Designing a minibinder against orotate phosphoribosyltransferase

A tyrosine, following a tryptophan on a strand, is the most distinctive residue of this site on orotate phosphoribosyltransferase, an enzyme of pyrimidine biosynthesis. Nothing here was measured in a laboratory; all structures and outcomes are model predictions.

The target sequence was: MTQDPLPPHPSSRGAGPGDGAAHPDRDRLLELVVDLAVVHGRVTLSSGQEADWYIDMRRLTLHHEGAPLVGRVMRQLTGDLRYDVVGGLTLGADPVATAMLHAAAAGEGFLDACVVRKAGKAHGLQRRIEGPDVAGRAVLVVEDVSTTGSSPLTAVEALREAGAEPVAVAVVVDRGGRAAVEEAGLEYRAAFTLADLGLQ

The starting binder, with 83 residues and two helices, was: MEDEKERSEEEREFIIEMFREALEEFEELAVMLEIVIKRKEKAGDNSDSSDELDKIIKNLYKQLEDQFKEIVRLAKLLKEMEQ

Predicted starting complex, target first:
């Protein structure tokens, strides 16, 4: 199992495609994302062996060392934004939002979390937003990994329908959702990109 | 023999997870298409952004096609492993 990506060189510290400043927590979280969430494999074909990968962020966001770091790093990434609630589309957002809630509680602030369900269907589901009431509140929309921006934008629409004010989108890993979110008029922040992970 | 079977199962599991991720991405693209179509309908013909929404929709259809090809590629890999 190969897991030794080179760290960013010193001249690029804090200036990576991610939007946060350099910090030991961010450096450690990057190591954990690479070590735990990025899964490498080799695929044997008649034409030859190929290397490939996928990302399973919950290996990190549900990890005992990873989860507290996610909370701190994402709070640091969004420290200049004002929001009362953090949440996003289930399930990927839920550990991120909860980690941020706990990081806030460890400090002097407080933060509520919410869970946005994908759809309210005929199963009698009356609430699309779970958790404390979001009406009239500023909400930071989060995700563990974004590929298209559809998950955070789905959450944005549900939150607006509930009377909340989505203020920005913040993701742990950006795989290409920034443009779509920004075209929808929302600020987009990412702790890491594929380049940061050594995958691009 | 045991090592060879174990490696083959690990490779299959890896490809299955890639396949599941590709299906998730396809679904996300479909949801995004729905979102953008609704925005275009809500904005109406007099919207300054109507042309940009049309470009986004065209790009989303292209991405859906490419992602479908990836899904098929992964399905073929799984089929090859049965042989």
């Amino acid at each position: 199992m190969t897991q030794d990506p080179l760290p960013p060189h010193p001249s690029s510290r804090g200036a990576g495609p991610g939007d946060g400043a350099a910090h030991p927590d961010r450096d450690r979280l990057l190591e954990l994302v690479v070590d735990l969430a990025v899964v490498h494999g080799r695929v044997t074909l008649s034409s030859g062996q190929e290397a490939d990968w996928y990302i399973d962020m919950r290996r990190l966001t549900l990890h005992h060392e990873g989860a507290p770091l996610v909370g701190r790093v994402m709070r640091q990434l969004t420290g200049d934004l004002r929001y009362d609630v953090v949440g996003g589309l289930t399930l990927g957002a839920d550990p991120v939002a909860t980690a941020m809630l706990h990081a806030a509680a460890a400090g002097e602030g407080f933060l509520d979390a919410c869970v946005v369900r994908k759809a309210g269907k005929a199963h009698g589901l009356q609430r699309r937003i779970e958790g404390p009431d979001v009406a009239g509140r500023a909400v930071l929309v989060v995700e563990d990994v974004s590929t298209t921006g559809s998950s955070p934008l789905t959450a944005v629409e549900a939150l607006r329908e509930a009377g909340a004010e989505p203020v920005a989108v913040a993701v742990v890993v950006d795989r290409g959702g920034r443009a779509a979110v920004e075209e929808a008029g929302l600020e987009y922040r990412a702790a890491f990109t594929l380049a940061d992970l050594g995958l691009q | 023999m045991e090592d060879e079977k174990e490696r083959s199962e690990e490779e299959r599991e890896f490809i299955i997870e890639m396949f599941r991720e590709a299906l998730e991405e396809f679904e996300e693209l479909a949801v995004m298409l729905e979102i953008v179509i609704k925005r275009k309908e809500k904005a109406g013909d007099n919207s300054d952004s109507s042309d940009e929404l049309d470009k986004i929709i065209k790009n989303l259809y292209k991405q859906l096609e490419d992602q479908f090809k990836e899904i098929v590629r992964l399905a073929k890999l799984l089929k090859e492993m049965e042989q």

Candidate 1. Introducing Glu11 to Lys and Glu28 to Pro in the binder's first helix brought a predicted decline in binding. Neither this candidate nor the start could be placed reliably on the target. Proline tends to disrupt helices, but its effect was not isolated.

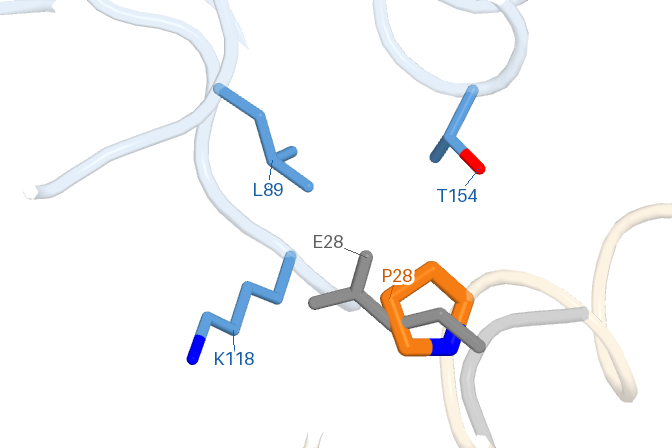
Glu28 to Pro near target Leu89, Lys118 and Thr154, with the old binder overlaid on the new pose, the old side chain gray, the new orange and target residues blue. Throughout, dashed lines are the polar contacts of just the one model drawn; the text goes by what most predictions agree on, which may be fewer bonds.

Candidate 2. Predicted affinity after Glu11 to Tyr and Phe14 to Tyr stood below that of the running best, still the start. The binder's position remained uncertain, so no contacts could explain the result.

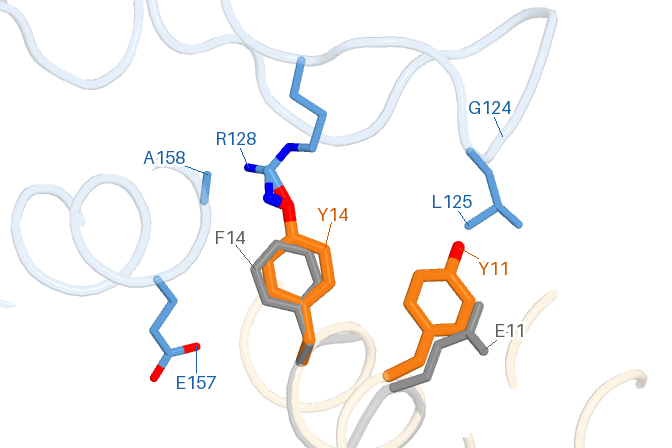
Phe14 to Tyr and Glu11 to Tyr near target Leu125, Arg128 and Glu157, with the old binder overlaid.

Candidate 3. Glu11 to Asn with Phe14 to Tyr was expected to lower affinity. Again there was no dependable pose, and the hydroxyl added at position 14 could not be judged apart from its companion edit.

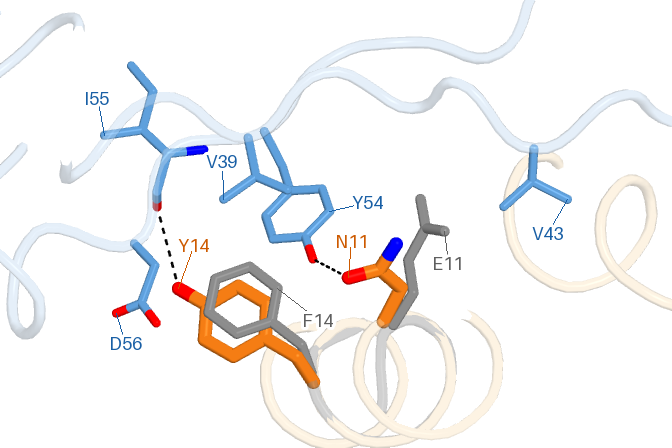
Phe14 to Tyr and Glu11 to Asn near target Val39, Val43 and Tyr54, with the old binder overlaid.

Candidate 4. Swapped into the running best, Phe14 to Val impaired modelled binding. This lone edit suggested that the large ring was preferable to a small branched side chain, though the uncertain pose could not show why.

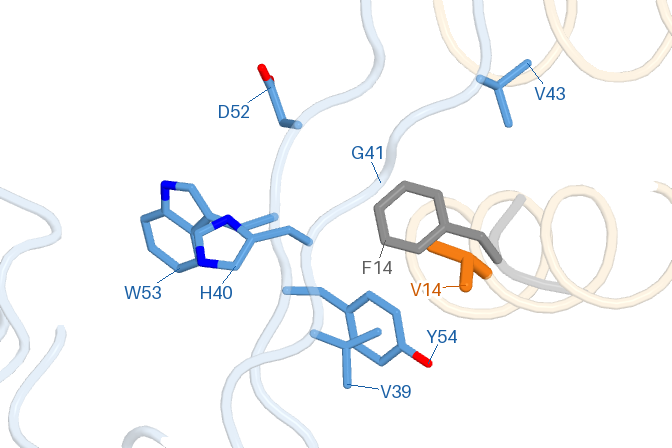
Phe14 to Val near target Val39, Val43 and Tyr54.

Candidate 5. With the running best as the baseline, Glu11 to Asp, Ile35 to Val, Arg39 to Gln and Glu80 to Phe lowered predicted affinity. These edits spanned both helices and left the docking unresolved, so none could be singled out.

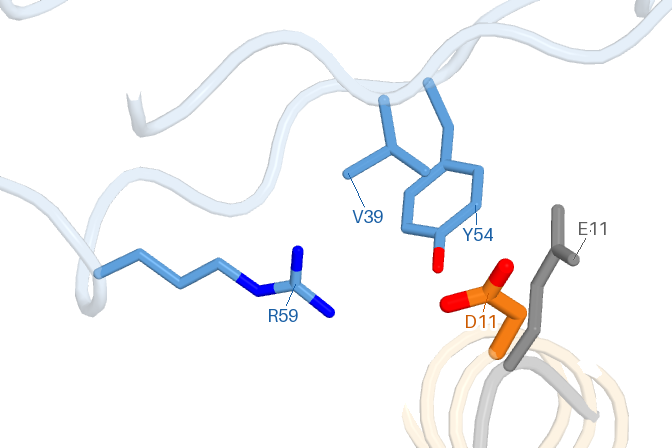
Glu11 to Asp near target Val39, Tyr54 and Arg59, with the old binder overlaid.

Candidate 6. Introducing Met32 to Tyr improved predicted binding. The binder now had a credible pose, with the new ring on its first helix resting against Ser150 and Leu153 of a target helix. A broad, rigid ring probably fitted this partly hydrophobic surface better than flexible methionine. The edit was carried forward.

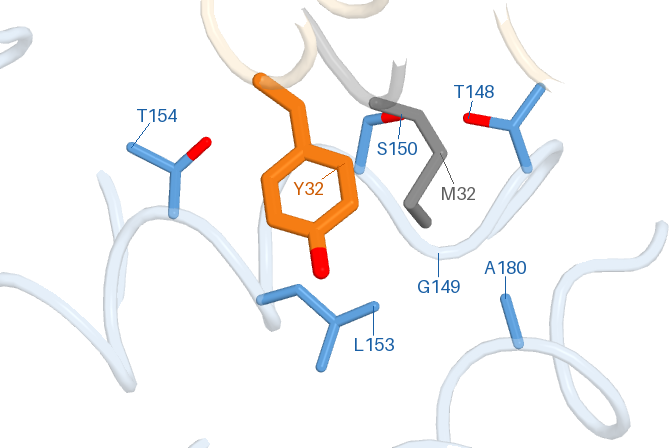
Met32 to Tyr near target Ser150, Leu153 and Thr154.

Candidate 7. Computed affinity after Glu11 to Lys stood below that of the running best. Glutamate had hydrogen-bonded to target Thr44, whereas lysine only grazed the similarly charged Arg42. Binder Met18 also shifted from target Asp52 to Ala51, and binder Glu25 traded packing on Thr147 for a hydrogen bond to Thr148. Losing the Thr44 bond plausibly explained the decline.

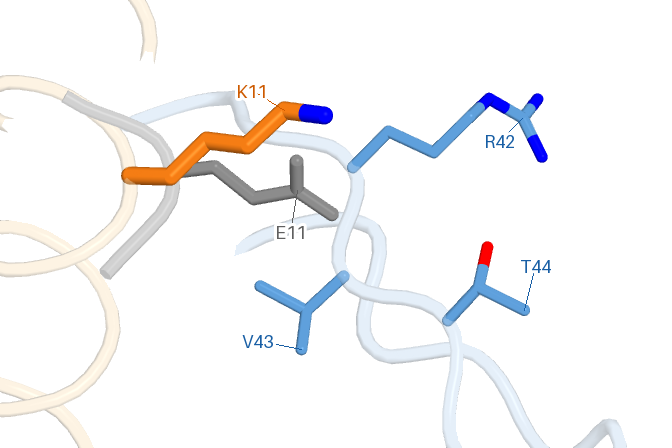
Glu11 to Lys near target Arg42, Val43 and Thr44.

Candidate 8. Glu21 to Asn in the first helix, with Ile56 to Arg in the second, was expected to raise affinity. Position 21 brushed target Tyr54 and Ile55 both before and after, while position 56 moved its faint contact from Glu183 to Ala184. These contacts did not explain the gain. Both edits were kept.

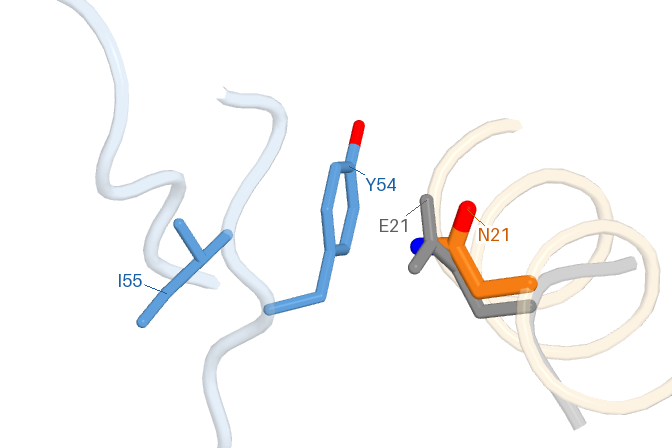
Glu21 to Asn near target Tyr54 and Ile55.

Candidate 9. Swapped into the running best, Leu29 to Asn and Arg73 to His boosted predicted binding. Leucine had simply leaned on target Thr148, but asparagine hydrogen-bonded to both Thr148 and Ser150, suggesting that an amide suited this hydroxyl-rich patch. On the second helix, Arg73 had hardly reached target Leu45, whereas histidine packed against Leu45 and Ser46 and hydrogen-bonded to the Thr44 backbone.

Elsewhere, binder Phe14, Met18 and Glu70 gained packing on target Arg42, Val43 and Leu45, respectively, while Glu11 lost its contacts with Arg42 through Thr44. Both edits were carried forward, their separate contributions unknown.

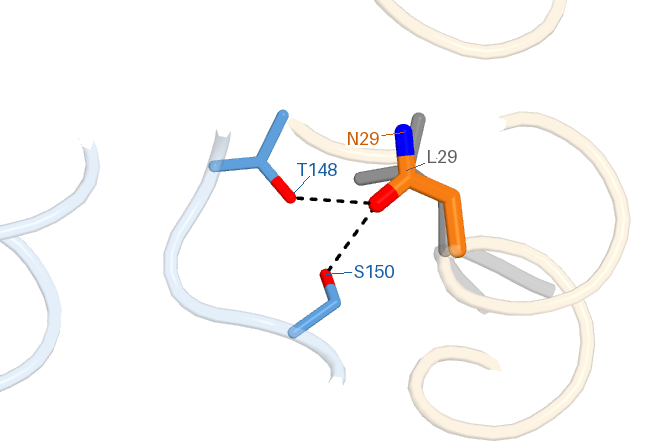
Leu29 to Asn near target Thr148 and Ser150.

Candidate 10. Against the running best, Glu17 to Gly, Met18 to Val, Glu28 to His and Val31 to Leu raised predicted affinity. Histidine kept position 28 against target Ser151 while removing a negative charge near target Glu143, probably relieving repulsion. The longer Leu31 packed against target Lys118, which valine had only skimmed.

Val18 preserved methionine's contacts with target Val43 and Tyr54, while Gly17 gave up most of the contact with Tyr54. Binder Phe14 gained target Val39, and Asn21 formed a hydrogen bond to the target's Ile55 backbone. All four edits were kept, though none could be credited alone.

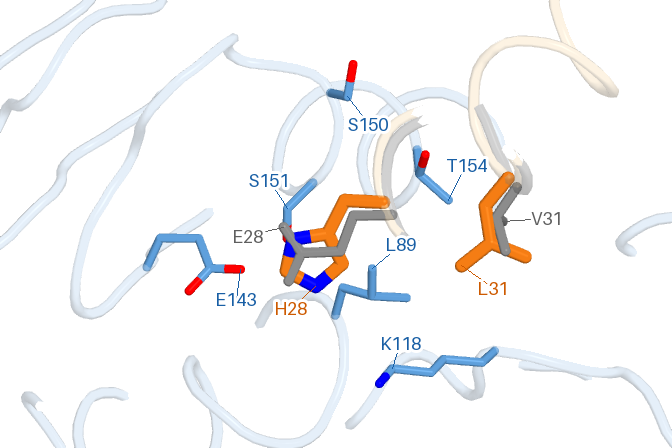
Glu28 to His and Val31 to Leu near target Lys118, Glu143 and Ser151.

Candidate 11. Introducing Glu6 to Gln and Ile16 to Leu gave essentially no shift in predicted binding. Neither position held a lasting target contact in either form. Binder Glu25 gained a hydrogen bond to target Thr147, while Val18 lost its packing on Val43. The edits were not kept.

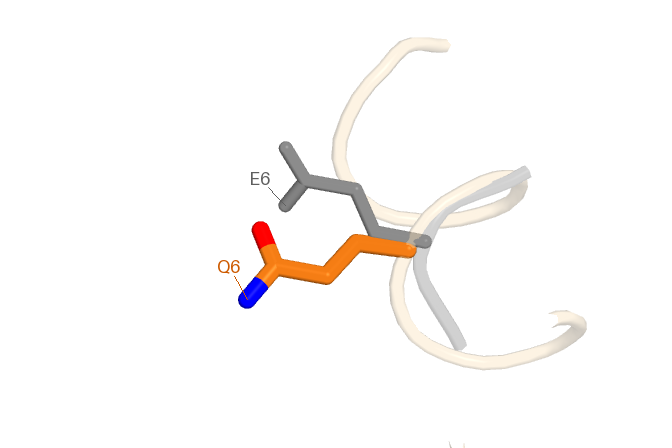
Glu6 to Gln, with no target residue near enough to draw.

Candidate 12. Predicted affinity after Phe14 to Arg, Glu25 to Gln, Asn29 to Thr and Glu70 to Tyr stood far below that of the running best. Phenylalanine had nestled against target Val39 through Val43 and Asp52 through Tyr54. Arginine retained packing only on Val39 and Gly41, adding a hydrogen bond to the His40 backbone.

Thr29 lost the hydrogen bonds to target Thr148 and Ser150, and Tyr70 lost those to Ser46. Binder Ile15 and Asn21 also let go of target Val43 and Ile55. Gln25 gained a hydrogen bond to Thr147, apparently too little to offset so many losses.

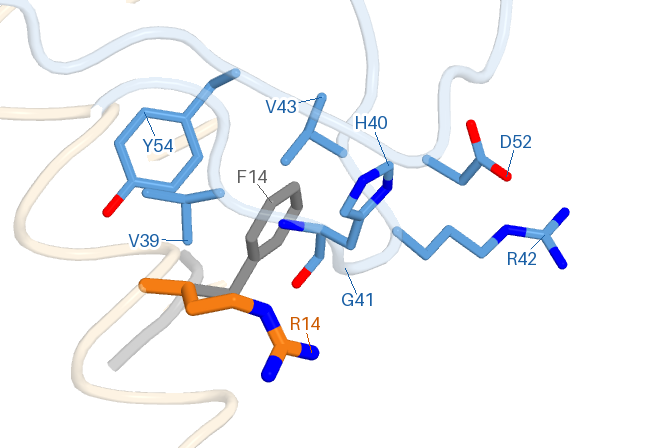
Phe14 to Arg near target Val39, His40, Gly41 and Tyr54.

Candidate 13. Arg20 to Leu with Leu23 to Ile was expected to leave affinity roughly intact. Both first-helix positions stayed clear of persistent target contact, which probably explained their tolerance. The running best stood.

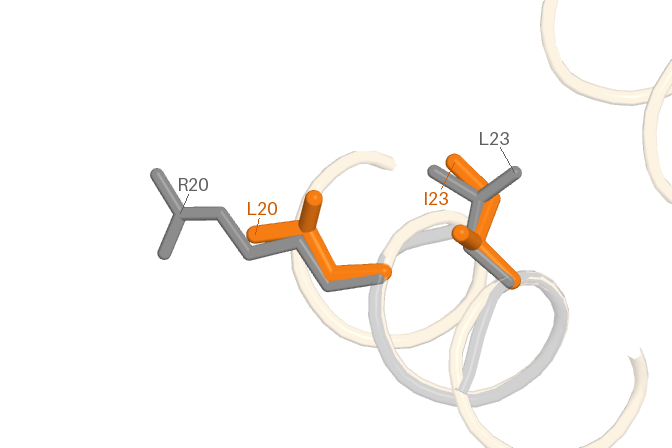
Arg20 to Leu and Leu23 to Ile, with no target residue near enough to draw.

Candidate 14. Swapped into the running best, Arg12 to Tyr and Arg39 to Lys did not appreciably alter modelled binding. Position 12 never engaged the target steadily. Lys39 reproduced arginine's packing and salt bridge with target Glu157, suggesting that either positive side chain could serve. Neither edit was adopted.

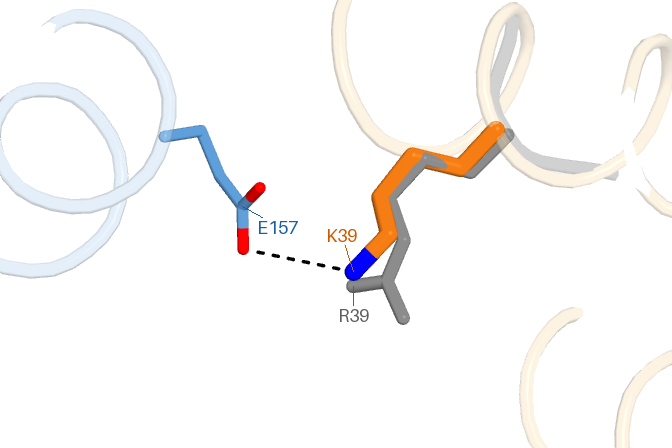
Arg39 to Lys beside target Glu157.

Candidate 15. With the running best as the baseline, Glu11 to Lys kept predicted affinity about level. Lysine grazed target Arg42, and binder Glu25 gained a hydrogen bond to Thr147. Unlike in candidate 7, Glu11 had no Thr44 bond to lose, so the edit's cost seemed to depend on the surrounding design. It was not kept.

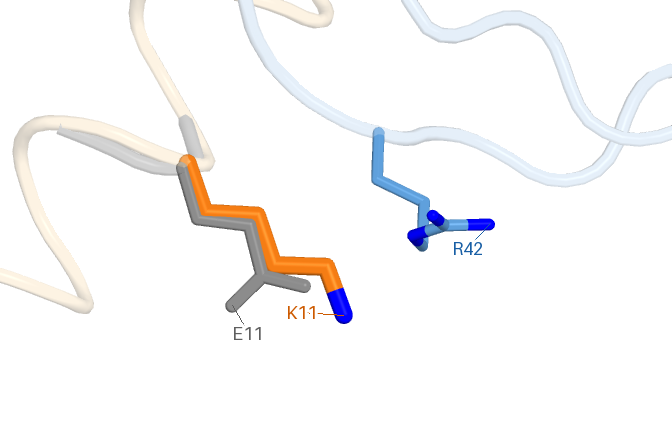
Glu11 to Lys beside target Arg42.

Candidate 16. Introducing Phe14 to Asn, Glu25 to Ser, His28 to Lys and Arg39 to Tyr brought a steep predicted decline in binding. Of the ring's broad footprint, Asn14 retained only target Gly41. Ser25 scarcely reached Thr147 and Thr148, and Tyr39 lost contact with Glu157, salt bridge included. Lys28 stayed against Ser151 and formed a salt bridge with target Glu143, but any benefit was apparently swamped.

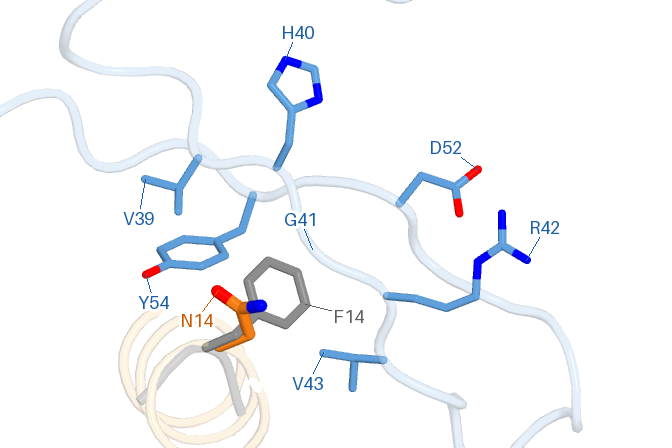
Phe14 to Asn near target Val39, Gly41, Val43 and Tyr54.

Candidate 17. Computed affinity after Arg39 to Phe and Glu70 to Lys stood below that of the running best. Phe39 still lay against target Glu157 but could not form a salt bridge. Lys70 kept target Leu45 but lost the packing on Ser46 and the hydrogen bonds to its side chain and backbone, which lysine cannot accept. Binder Val18 also slipped off Val43. Either edit could have contributed.

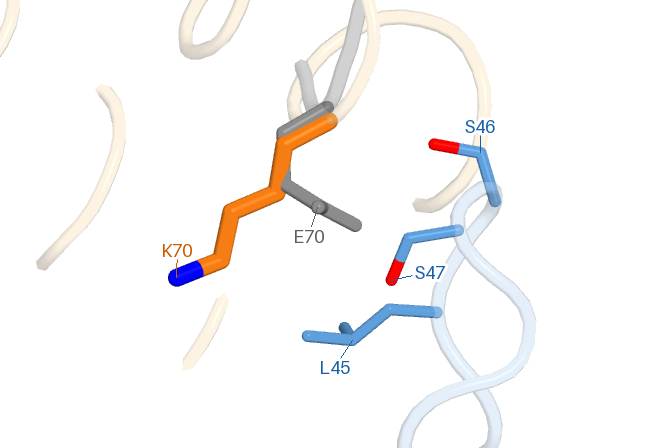
Glu70 to Lys near target Leu45, Ser46 and Ser47.

Candidate 18. Phe14 to Gln, Val18 to Leu, Glu70 to Asp and Leu74 to Phe were together expected to leave affinity about unchanged. Glutamine covered less surface than the ring, but packed against target Gly41, Val43 and Tyr54 and hydrogen-bonded to the backbone of Val39 and Gly41. Leu18 maintained valine's contacts, and Asp70 preserved the Ser46 hydrogen bonds, though not the packing. Position 74 exchanged a faint touch on Val43 for packing on Leu45. Gains may have balanced losses, and the edits were not adopted.

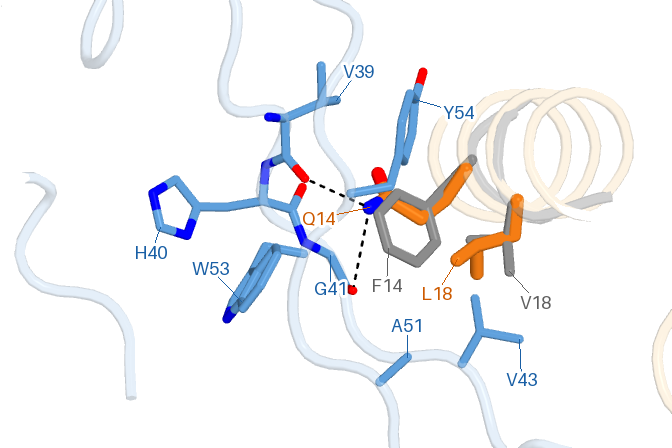
Phe14 to Gln and Val18 to Leu near target Val39, Gly41, Val43 and Tyr54.

The best design overall was candidate 10, which included the edits from candidates 6, 8 and 9. It had a confidently modelled interface and was predicted to bind far better than the start.

Its sequence was: MEDEKERSEEEREFIIGVFRNALEEFEHNALYLEIVIKRKEKAGDNSDSSDELDKRIKNLYKQLEDQFKEIVHLAKLLKEMEQ

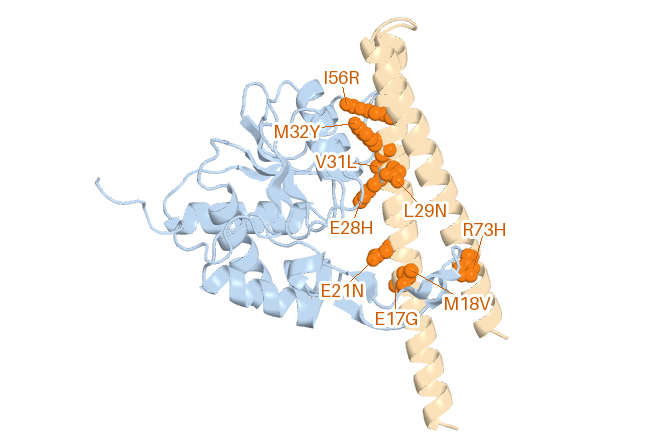
The final complex, with the target pale blue, the binder pale orange and side chains that differ from the start as orange spheres.

The predictions favored a binder with hydrophobic side chains on the target's strands: Phe14 spanning Val39 to Val43 and Asp52 to Tyr54, supported by Ile15 and Val18. Further along the first helix, they favored aromatic Tyr32 against target Ser150 and Leu153, the one improvement traced to a single edit, with Leu31 against Lys118 and Ile35 against Thr154 and Glu157.

Polar parts of the target were best matched by hydrogen-bonding partners: binder Asn21 for the Ile55 backbone, Asn29 for Thr148 and Ser150, His73 for the Thr44 backbone, and a carboxylate at position 70 for Ser46. Charges were complementary, with binder Glu24 facing Arg58, Glu27 facing Lys118, and arginine or lysine at position 39 facing Glu157.

The predictions argued, mostly from combined edits, for avoiding an acid at binder position 28 near target Glu143, and for preserving the positive charge at 39 and the hydrogen bonds at 29 and 70. They also disfavored replacing Phe14, where only glutamine held level, and then alongside other edits.